A binder for this STAS domain-containing protein from Streptomyces has to cover a largely helical surface on which hydrophobic side chains lie among polar and charged ones. The chemical problem is to bury the hydrophobic groups while giving their neighbors partners to replace the water they lose. The binder here is a nanobody, numbered sequentially along its chain. All structures and binding effects below come from computation, not measurement.

Target: MSTSEGSFSLISPKPGVLVFSVAGDVDIDNSDLAEEWAERVRLNDGELTVVDLSESTFMSSDFLNILLGLRQDHEDRGRVLVLVASRHAAARSPLETTGLSRFFTIAPDLASALSLGRHRHGGGEELKGAGPPPSAAV

Starting nanobody: QVQLQESGGGLVQAGGSLRLSCAASGSISSNSMLTWYRQAPGKQREWVATMISGETKIYASSVEGRFTLSRDNAKNTVYLQMNSLKPEDTAVYYCNLRQGGQKYWGQGTQVTVSS

Structure prediction before any mutation:
């Protein structure tokens, strides 16, 4: 599956894996579009979602909150979310300045991000497949 | 179970200030996400501000510099200090708490800013 619009694209390079790519500036001017694309990520419900920020040039706090929502949604469903940003990527500054980097798993490149989810023999290859929630039942 | 109660809304003139409170009936977890949303009549609910783990705070671009989150651990309460209020800030403000895999909503508090 592969679609794109403006700064955003979504592909599934293999079953159970989504790559949500963000290019250019993401600020208040395109935050409605950013939310639409985040919803597409939620609906596809990958076991591993990689948010590739390698080509991002600016991210507003509005987009950072969208990323937080995606993180929480994945955690609630037992799914894995990984951000891709090299040490020199523009995306690092707003994550560090806000103190949000500690809430995300951040890989330096796409290959590293994909390997974080690859060790799910048999279970990680499907579009749906959940690790059990780590928390005790309510 | 956690119950949330917002308070502190009201009518204020443009340029004024209000402090909203979101009081929880139980402990707010150290691994929690507390979010303020607002909704004006006929509009979609809009994100305002988020406090994660009781420490890290981020704000919508429309309110940054004017609104400030804080927390009183002894009272299990998160505050939203709203300064330099504008008529565009008129809305019902809701707090939402996500912790332990659960979501809790308050009933909302009305903020009206007159010109």
């Amino acid at each position: 599956m592969s679609t794109s619009e403006g700064s955003f694209s979504l592909i599934s390079p293999k079953p159970g894996v989504l790559v949500f790519s963000v290019a250019g500036d993401v600020d208040i001017d395109n935050s409605d579009l950013a939310e639409e694309w985040a919803e597409r990520v939620r609906l596809n419900d990958g076991e591993l979602t990689v948010v590739d920020l390698s080509e991002s040039t600016f991210m507003s706090s509005d987009f950072l909150n969208i990323l937080l929502g995606l993180r929480q949604d994945h955690e609630d469903r037992g799914r894995v979310l990984v951000l891709v940003a090299s040490r020199h990527a523009a995306a690092r500054s707003p994550l560090e300045t806000t103190g949000l980097s500690r809430f995300f798993t951040i890989a330096p490149d796409l290959a590293s991000a994909l390997s974080l989810g690859r060790h799910r023999h048999g279970g990680g290859e499907e579009l749906k497949g959940a690790g059990p929630p780590p928390s005790a039942a309510v | 179970q956690v119950q949330l109660q917002e308070s502190g809304g009201g009518l204020v003139q443009a340029g004024g200030s209000l402090r909203l409170s979101c009081a929880a009936s139980g402990s707010i977890s150290s691994n929690s996400m507390l979010t303020w949303y607002r909704q004006a009549p006929g509009k979609q609910r809009e994100w305002v501000a988020t406090m994660i783990s009781g420490e890290t705070k981020i704000y919508a671009s429309s309110v940054e510099g004017r609104f400030t989150l804080s927390r009183d651990n002894a009272k299990n309460t998160v505050y939203l200090q709203m300064n330099s209020l504008k008529p565009e800030d008129t809305a019902v403000y809701y707090c939402n708490l996500r912790q332990g895999g659960q979501k809790y909503w308050g009933q909302g508090t009305q903020v009206t800013v007159s010109s």

Initially, binder Met33, Ile52 and Ile58 gather around target Leu68, while binder Trp47 and Thr50 hydrogen-bond to target Asn65. Binder Glu55 forms a salt bridge with target Arg102, and binder Arg98 does so with target Asp73 and Asp76. Each mutant is built on the running best and compared with it.

## Mutant 1

For Glu55→Asp, the predicted outcome is a gain of affinity. Both acids, in the binder's CDR2, form a salt bridge with target Arg102. Aspartate is one methylene shorter and may hold the same pairing at less cost in flexibility. This mutant becomes the running best.

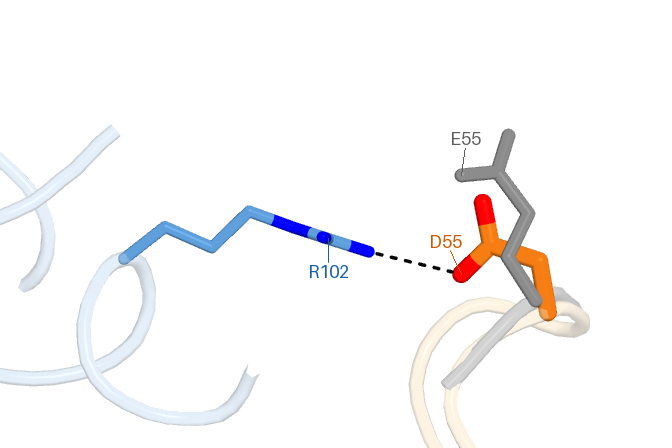
Glu55→Asp beside target Arg102, with the old side chain gray, the new one orange and target residues blue. The close-ups each come from a single predicted structure, whose polar contacts are dashed; the discussion ignores those that don't recur across predictions.

## Mutant 2

Once Ser53→Asp + Gly100→Lys is in the sequence, affinity is expected to be higher. Asp53 in CDR2 rests against target Phe103, as serine did, and neither residue at CDR3 position 100 makes a lasting contact. Binder Met33 now reaches target Gly69. The added acid may suit the nearby target Arg102, but neither swap can be credited alone. Both are kept.

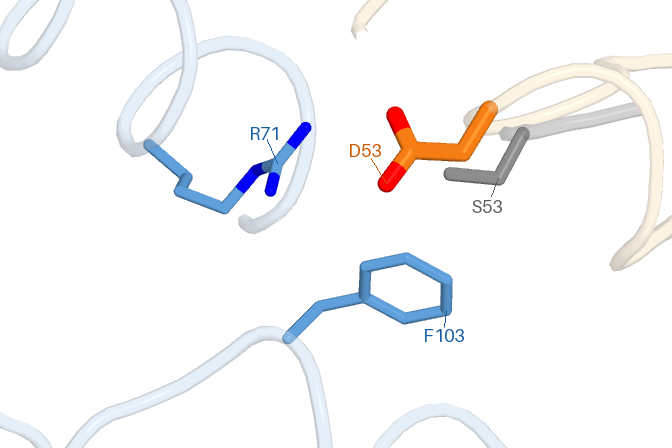
Ser53→Asp with target Arg71 and Phe103.

## Mutant 3

The predicted effect of Arg98→Tyr + Gly101→Ile on binding is a reduction. In CDR3, Tyr98 still lies against target Gln72 and hydrogen-bonds to Asp73, but the salt bridges to Asp73 and Asp76 disappear. Ile101 adds packing against target Asp76 and Arg77, plus a backbone hydrogen bond. These gains probably fail to repay the lost charge pairing, and the swaps are dropped.

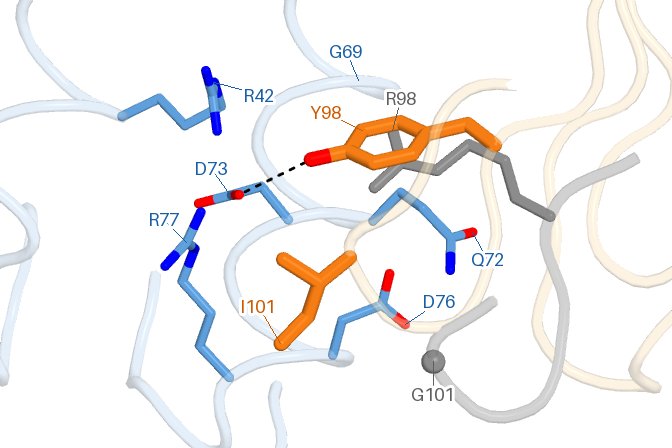
Arg98→Tyr + Gly101→Ile near target Gln72, Asp73, Asp76 and Arg77.

## Mutant 4

With Ile52→Glu + Arg98→Ser applied, modelled binding is greatly reduced, and no reliable pose emerges. Ile52 in CDR2 had packed against target Leu68 and Phe103, a costly place to bury a charge. Serine cannot reproduce the salt bridges of Arg98. Either swap could be responsible, and neither is kept.

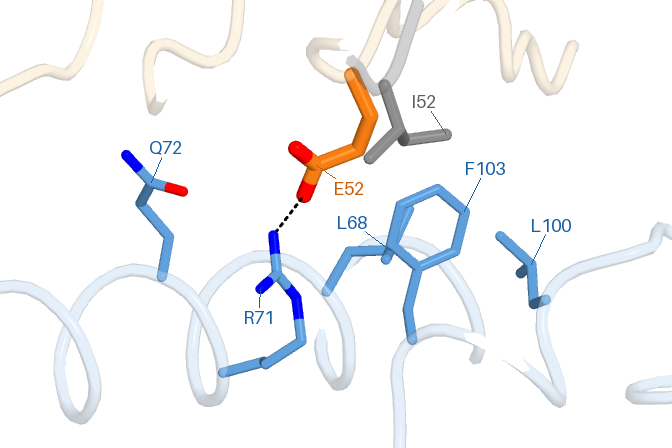
Ile52→Glu among target Leu68, Leu100 and Phe103.

## Mutant 5

The predicted interaction between the target and the Met33→Tyr + Arg98→Tyr variant suffers badly, leaving its placement uncertain. Flexible Met33 in CDR1 had fitted against target Leu68 and Gly69. Since mutant 3 held a pose with Tyr98, a poorly fitting ring at 33 is a plausible further problem. The pair is discarded.

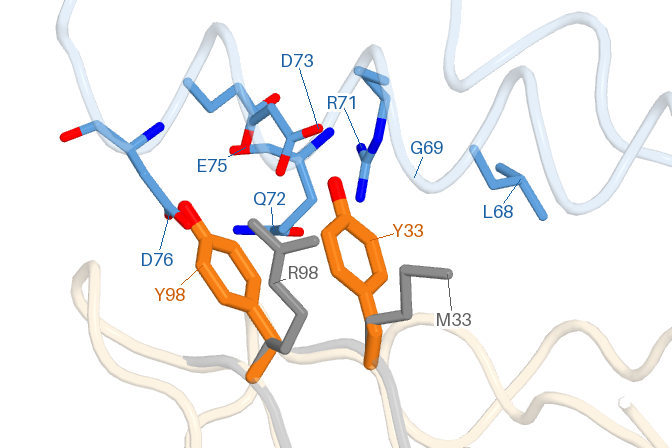
Met33→Tyr + Arg98→Tyr laid onto the earlier pose, near target Leu68, Gly69, Asp73 and Asp76.

## Mutant 6

The Thr50→Gln + Ile58→Met mutant is predicted to bind much more weakly than the running best. Both CDR2 residues keep their target partners: Asn65 for Gln50, and Leu64, Asn65, Leu68 and Leu100 for Met58. However, binder Met33 loses its packing and binder Trp47 its hydrogen bond to target Asn65. The longer side chains may push their neighbors out of place. Neither is retained.

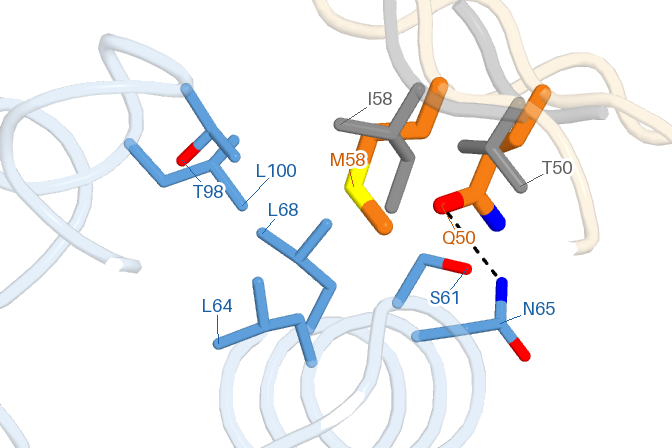
Thr50→Gln + Ile58→Met with target Leu64, Asn65, Leu68 and Leu100.

## Mutant 7

For Ile52→Leu + Thr56→Arg, the prediction is a large loss of affinity, with no dependable pose. Leucine preserves the hydrophobic character facing target Leu68 and Phe103. Arginine, however, brings a positive charge to the CDR2 position that hydrogen-bonded to target Arg102, so repulsion is a reasonable suspect. The running best stands.

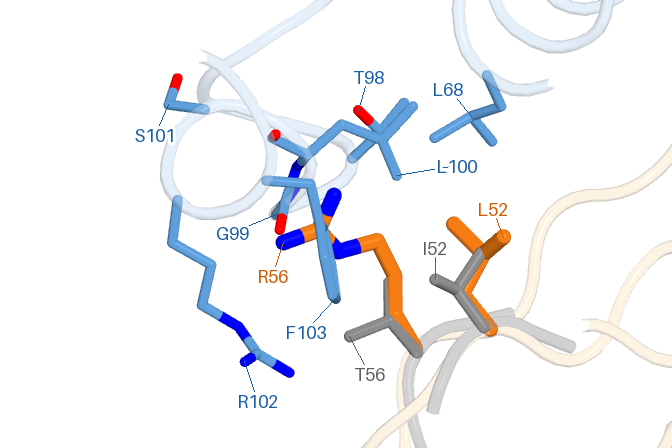
Ile52→Leu + Thr56→Arg laid onto the earlier pose, near target Leu68, Arg102 and Phe103.

## Mutant 8

Once Ile52→Leu + Ile58→Val is in place, computed affinity is about unchanged. Leu52 keeps target Leu68 and Phe103, which strengthens the suspicion against Arg56 in mutant 7. The smaller Val58 touches only target Leu100, and the pose shifts. Binder Thr56 loses its hydrogen bond to target Arg102, while binder Tyr37 gains one to target Asn65, perhaps in compensation. The swaps are not adopted.

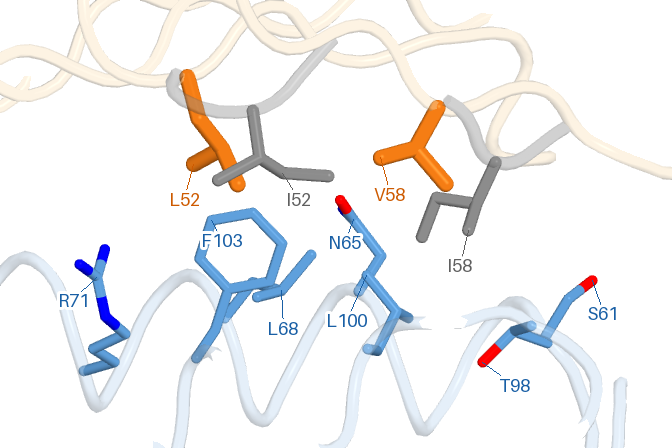
Ile52→Leu + Ile58→Val with target Asn65, Leu68, Leu100 and Phe103.

## Mutant 9

The modelled effect of Lys57→Pro on binding is essentially neutral. Neither residue at this CDR2 position holds a contact with the target, and the loop apparently accepts proline's restricted backbone. Binder Asn31 gains a hydrogen bond to target Glu75, while binder Ile58 leaves target Asn65. Lys57 stays.

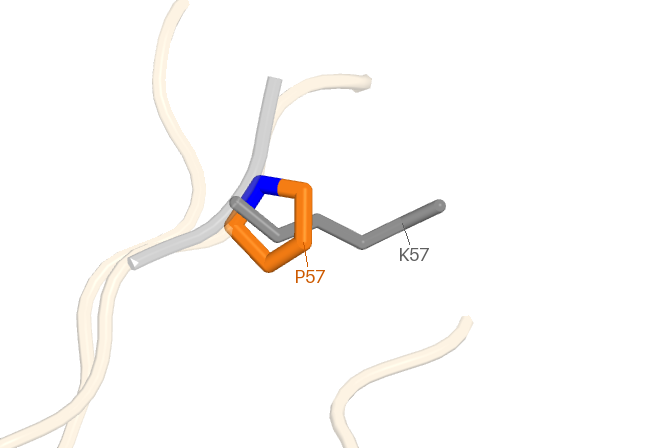
Lys57→Pro, with no target residue close enough to be drawn.

## Mutant 10

With Met33→Arg + Ile58→Leu applied, binding is expected to fall sharply, and the complex cannot be modelled with confidence. Arginine puts a charge where methionine covered target Leu68 and Gly69. Leucine moves the branch point of a side chain fitted among the target's leucines. Either could spoil the packing, and both are dropped.

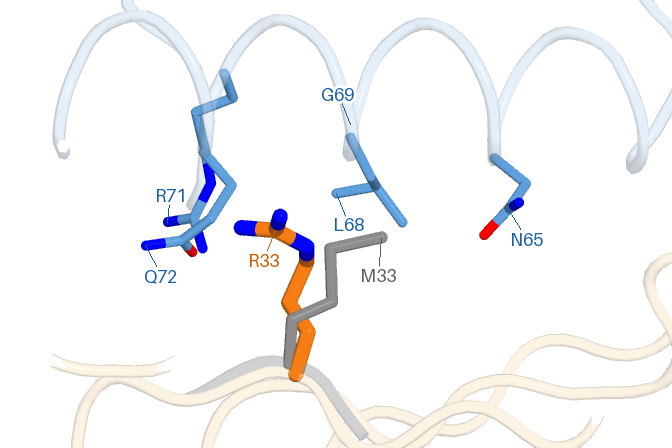
Met33→Arg laid onto the earlier pose, near target Leu68, Gly69 and Arg71.

## Mutant 11

The computed interaction between the target and the Met33→His + Ile52→Phe variant suffers severely, again without a trustworthy pose. Two aliphatic side chains that shared target Leu68 become rigid rings, which may not fit together against the helix. Their separate effects are unknown, and neither is kept.

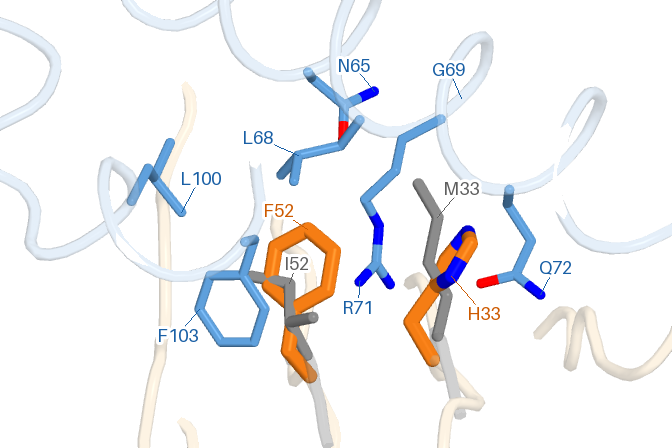
Met33→His + Ile52→Phe laid onto the earlier pose, around target Leu68, Gly69 and Phe103.

## Mutant 12

The Ile58→Ala + Lys100→Arg mutant is predicted to bind about as strongly as the running best. Alanine gives up all the packing of Ile58. Meanwhile, Arg100 gains a backbone hydrogen bond to target Asp76, binder Asn31 bonds to target Gln72 and Glu75, and binder Tyr37 to target Asn65. These polar contacts may offset the loss. The running best remains.

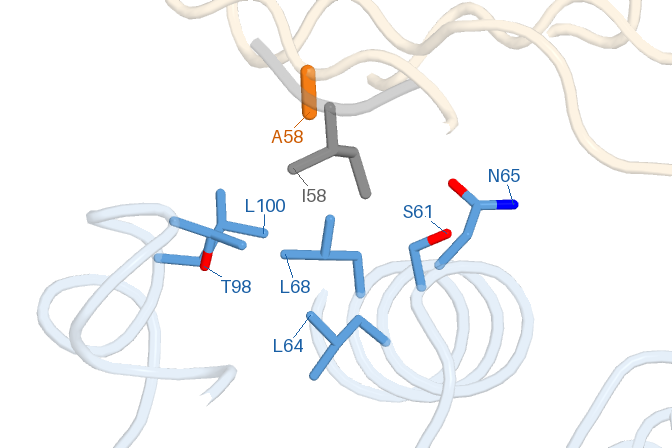
Ile58→Ala with target Leu64, Asn65, Leu68 and Leu100.

## Mutant 13

For Asp55→Glu + Thr56→Asp, the predicted outcome is no real change in affinity. Glu55 loses touch with target Arg102, but Asp56 takes over the salt bridge and still packs against target Phe103. The charge pair has moved along CDR2, which may explain the even result. The swaps are not carried forward.

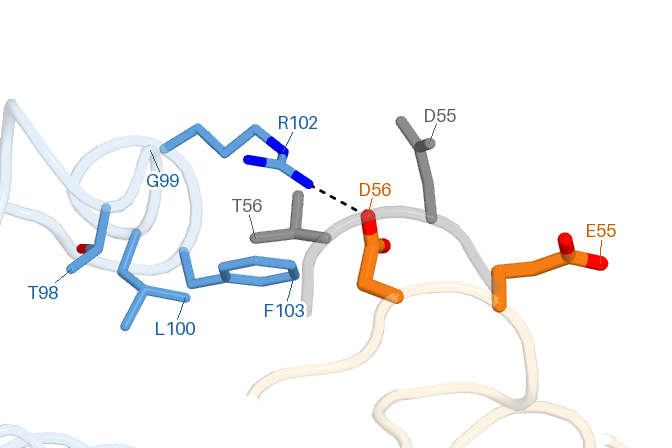
Asp55→Glu + Thr56→Asp near target Arg102 and Phe103.

## Mutant 14

Once Asn31→Asp + Tyr59→Thr is introduced, affinity is predicted to be higher. In CDR1, Asn31 only grazed target Arg71 and Glu75, and Asp31 has no stable partner. In CDR2, Thr59 retains the backbone hydrogen bond to target Ser61. The binder's own Ser61 gains a hydrogen bond to target Asp62, while some packing on target Leu68 and Gly69 is lost. These contacts do not clearly explain the gain. Both swaps join the running best.

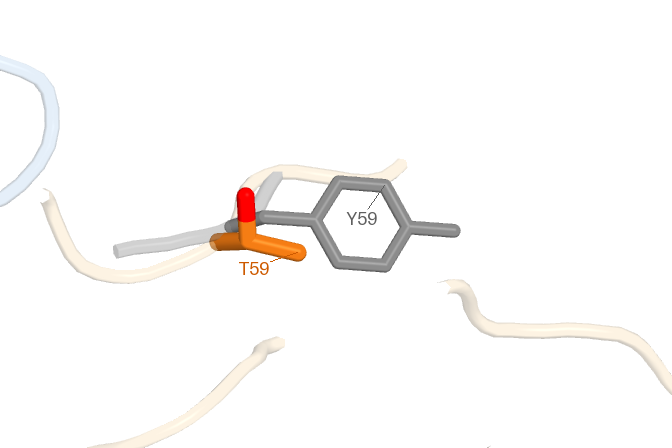
Tyr59→Thr, with no target residue close enough to be drawn.

## Mutant 15

The predicted effect of Ile58→His on binding is a large reduction, with no credible pose. Isoleucine had packed against target Leu64, Asn65, Thr98 and Leu100. Because mutants with valine or alanine here held their own, lost packing alone seems an insufficient cause. More likely, the polar ring fits this largely hydrophobic space poorly. Ile58 stays.

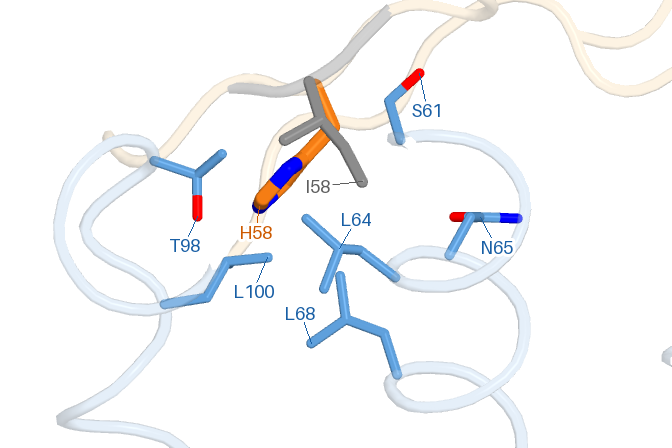
Ile58→His laid onto the earlier pose, among target Leu64, Asn65, Thr98 and Leu100.

## Mutant 16

With Thr56→Ile applied, modelled binding is reduced. Isoleucine keeps the packing on target Leu100 and Phe103 and adds Gly99, but lacks a hydroxyl to hydrogen-bond with target Arg102. Binder Thr50 also loses its bond to target Asn65, and binder Ile58 loses some packing. Position 56 appears to need a polar partner for the arginine, as threonine and aspartate provide. Thr56 stays.

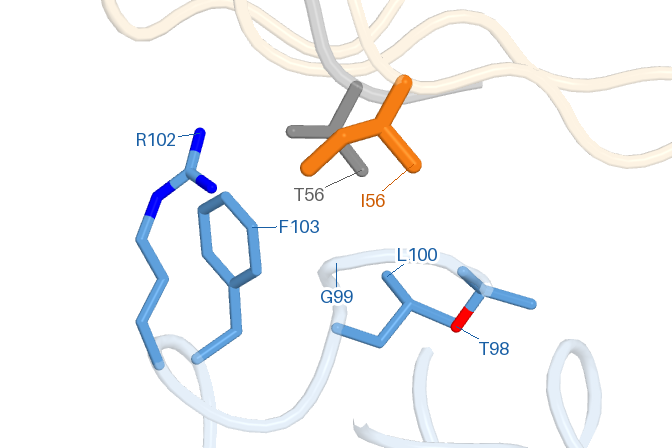
Thr56→Ile with target Gly99, Leu100, Arg102 and Phe103.

## What the target asks of a binder

The best design overall is mutant 14, which carries Asn31→Asp + Ser53→Asp + Glu55→Asp + Tyr59→Thr + Gly100→Lys. It is predicted to bind far better than the starting nanobody, with a confidently modelled interface.

Final nanobody: QVQLQESGGGLVQAGGSLRLSCAASGSISSDSMLTWYRQAPGKQREWVATMIDGDTKITASSVEGRFTLSRDNAKNTVYLQMNSLKPEDTAVYYCNLRQKGQKYWGQGTQVTVSS

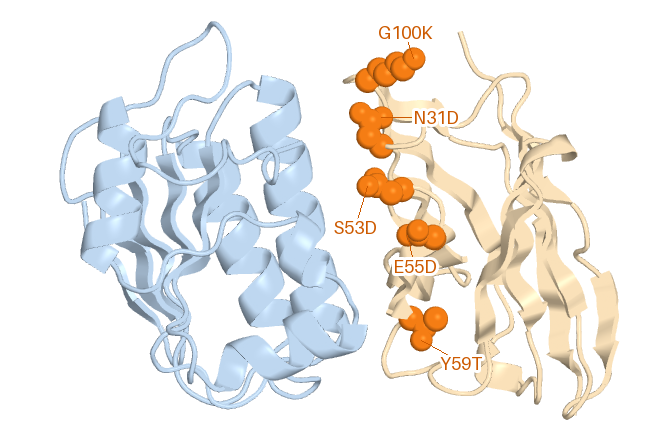
The final complex, with the target pale blue, the binder pale orange and side chains that differ from the start as orange spheres.

The predictions favor an aliphatic center, with binder Met33, Ile52 and Ile58 covering the target patch formed by Leu64, Leu68, Leu100 and Phe103. Leucine at 52 and smaller residues at 58 are tolerated in some combinations, without net gain. Beside this center, binder Trp47 and Thr50 hydrogen-bond to target Asn65, and the backbone at binder position 59 to target Ser61.

At the edges, the predictions favor complementary charges. Target Arg102 is best served by short acids and a hydroxyl: in the final model, binder Asp53 and Asp55 both form salt bridges with it, and Thr56 adds a hydrogen bond. Target Asp73 and Asp76 call for the positive charge of binder Arg98.

The clearest things to avoid are histidine at binder position 58 and a purely hydrophobic residue at 56. On the weaker evidence of paired swaps, the predictions also disfavor rings or charges at 33 and 52, longer side chains at 50 and 58, a positive charge at 56, and the removal of Arg98.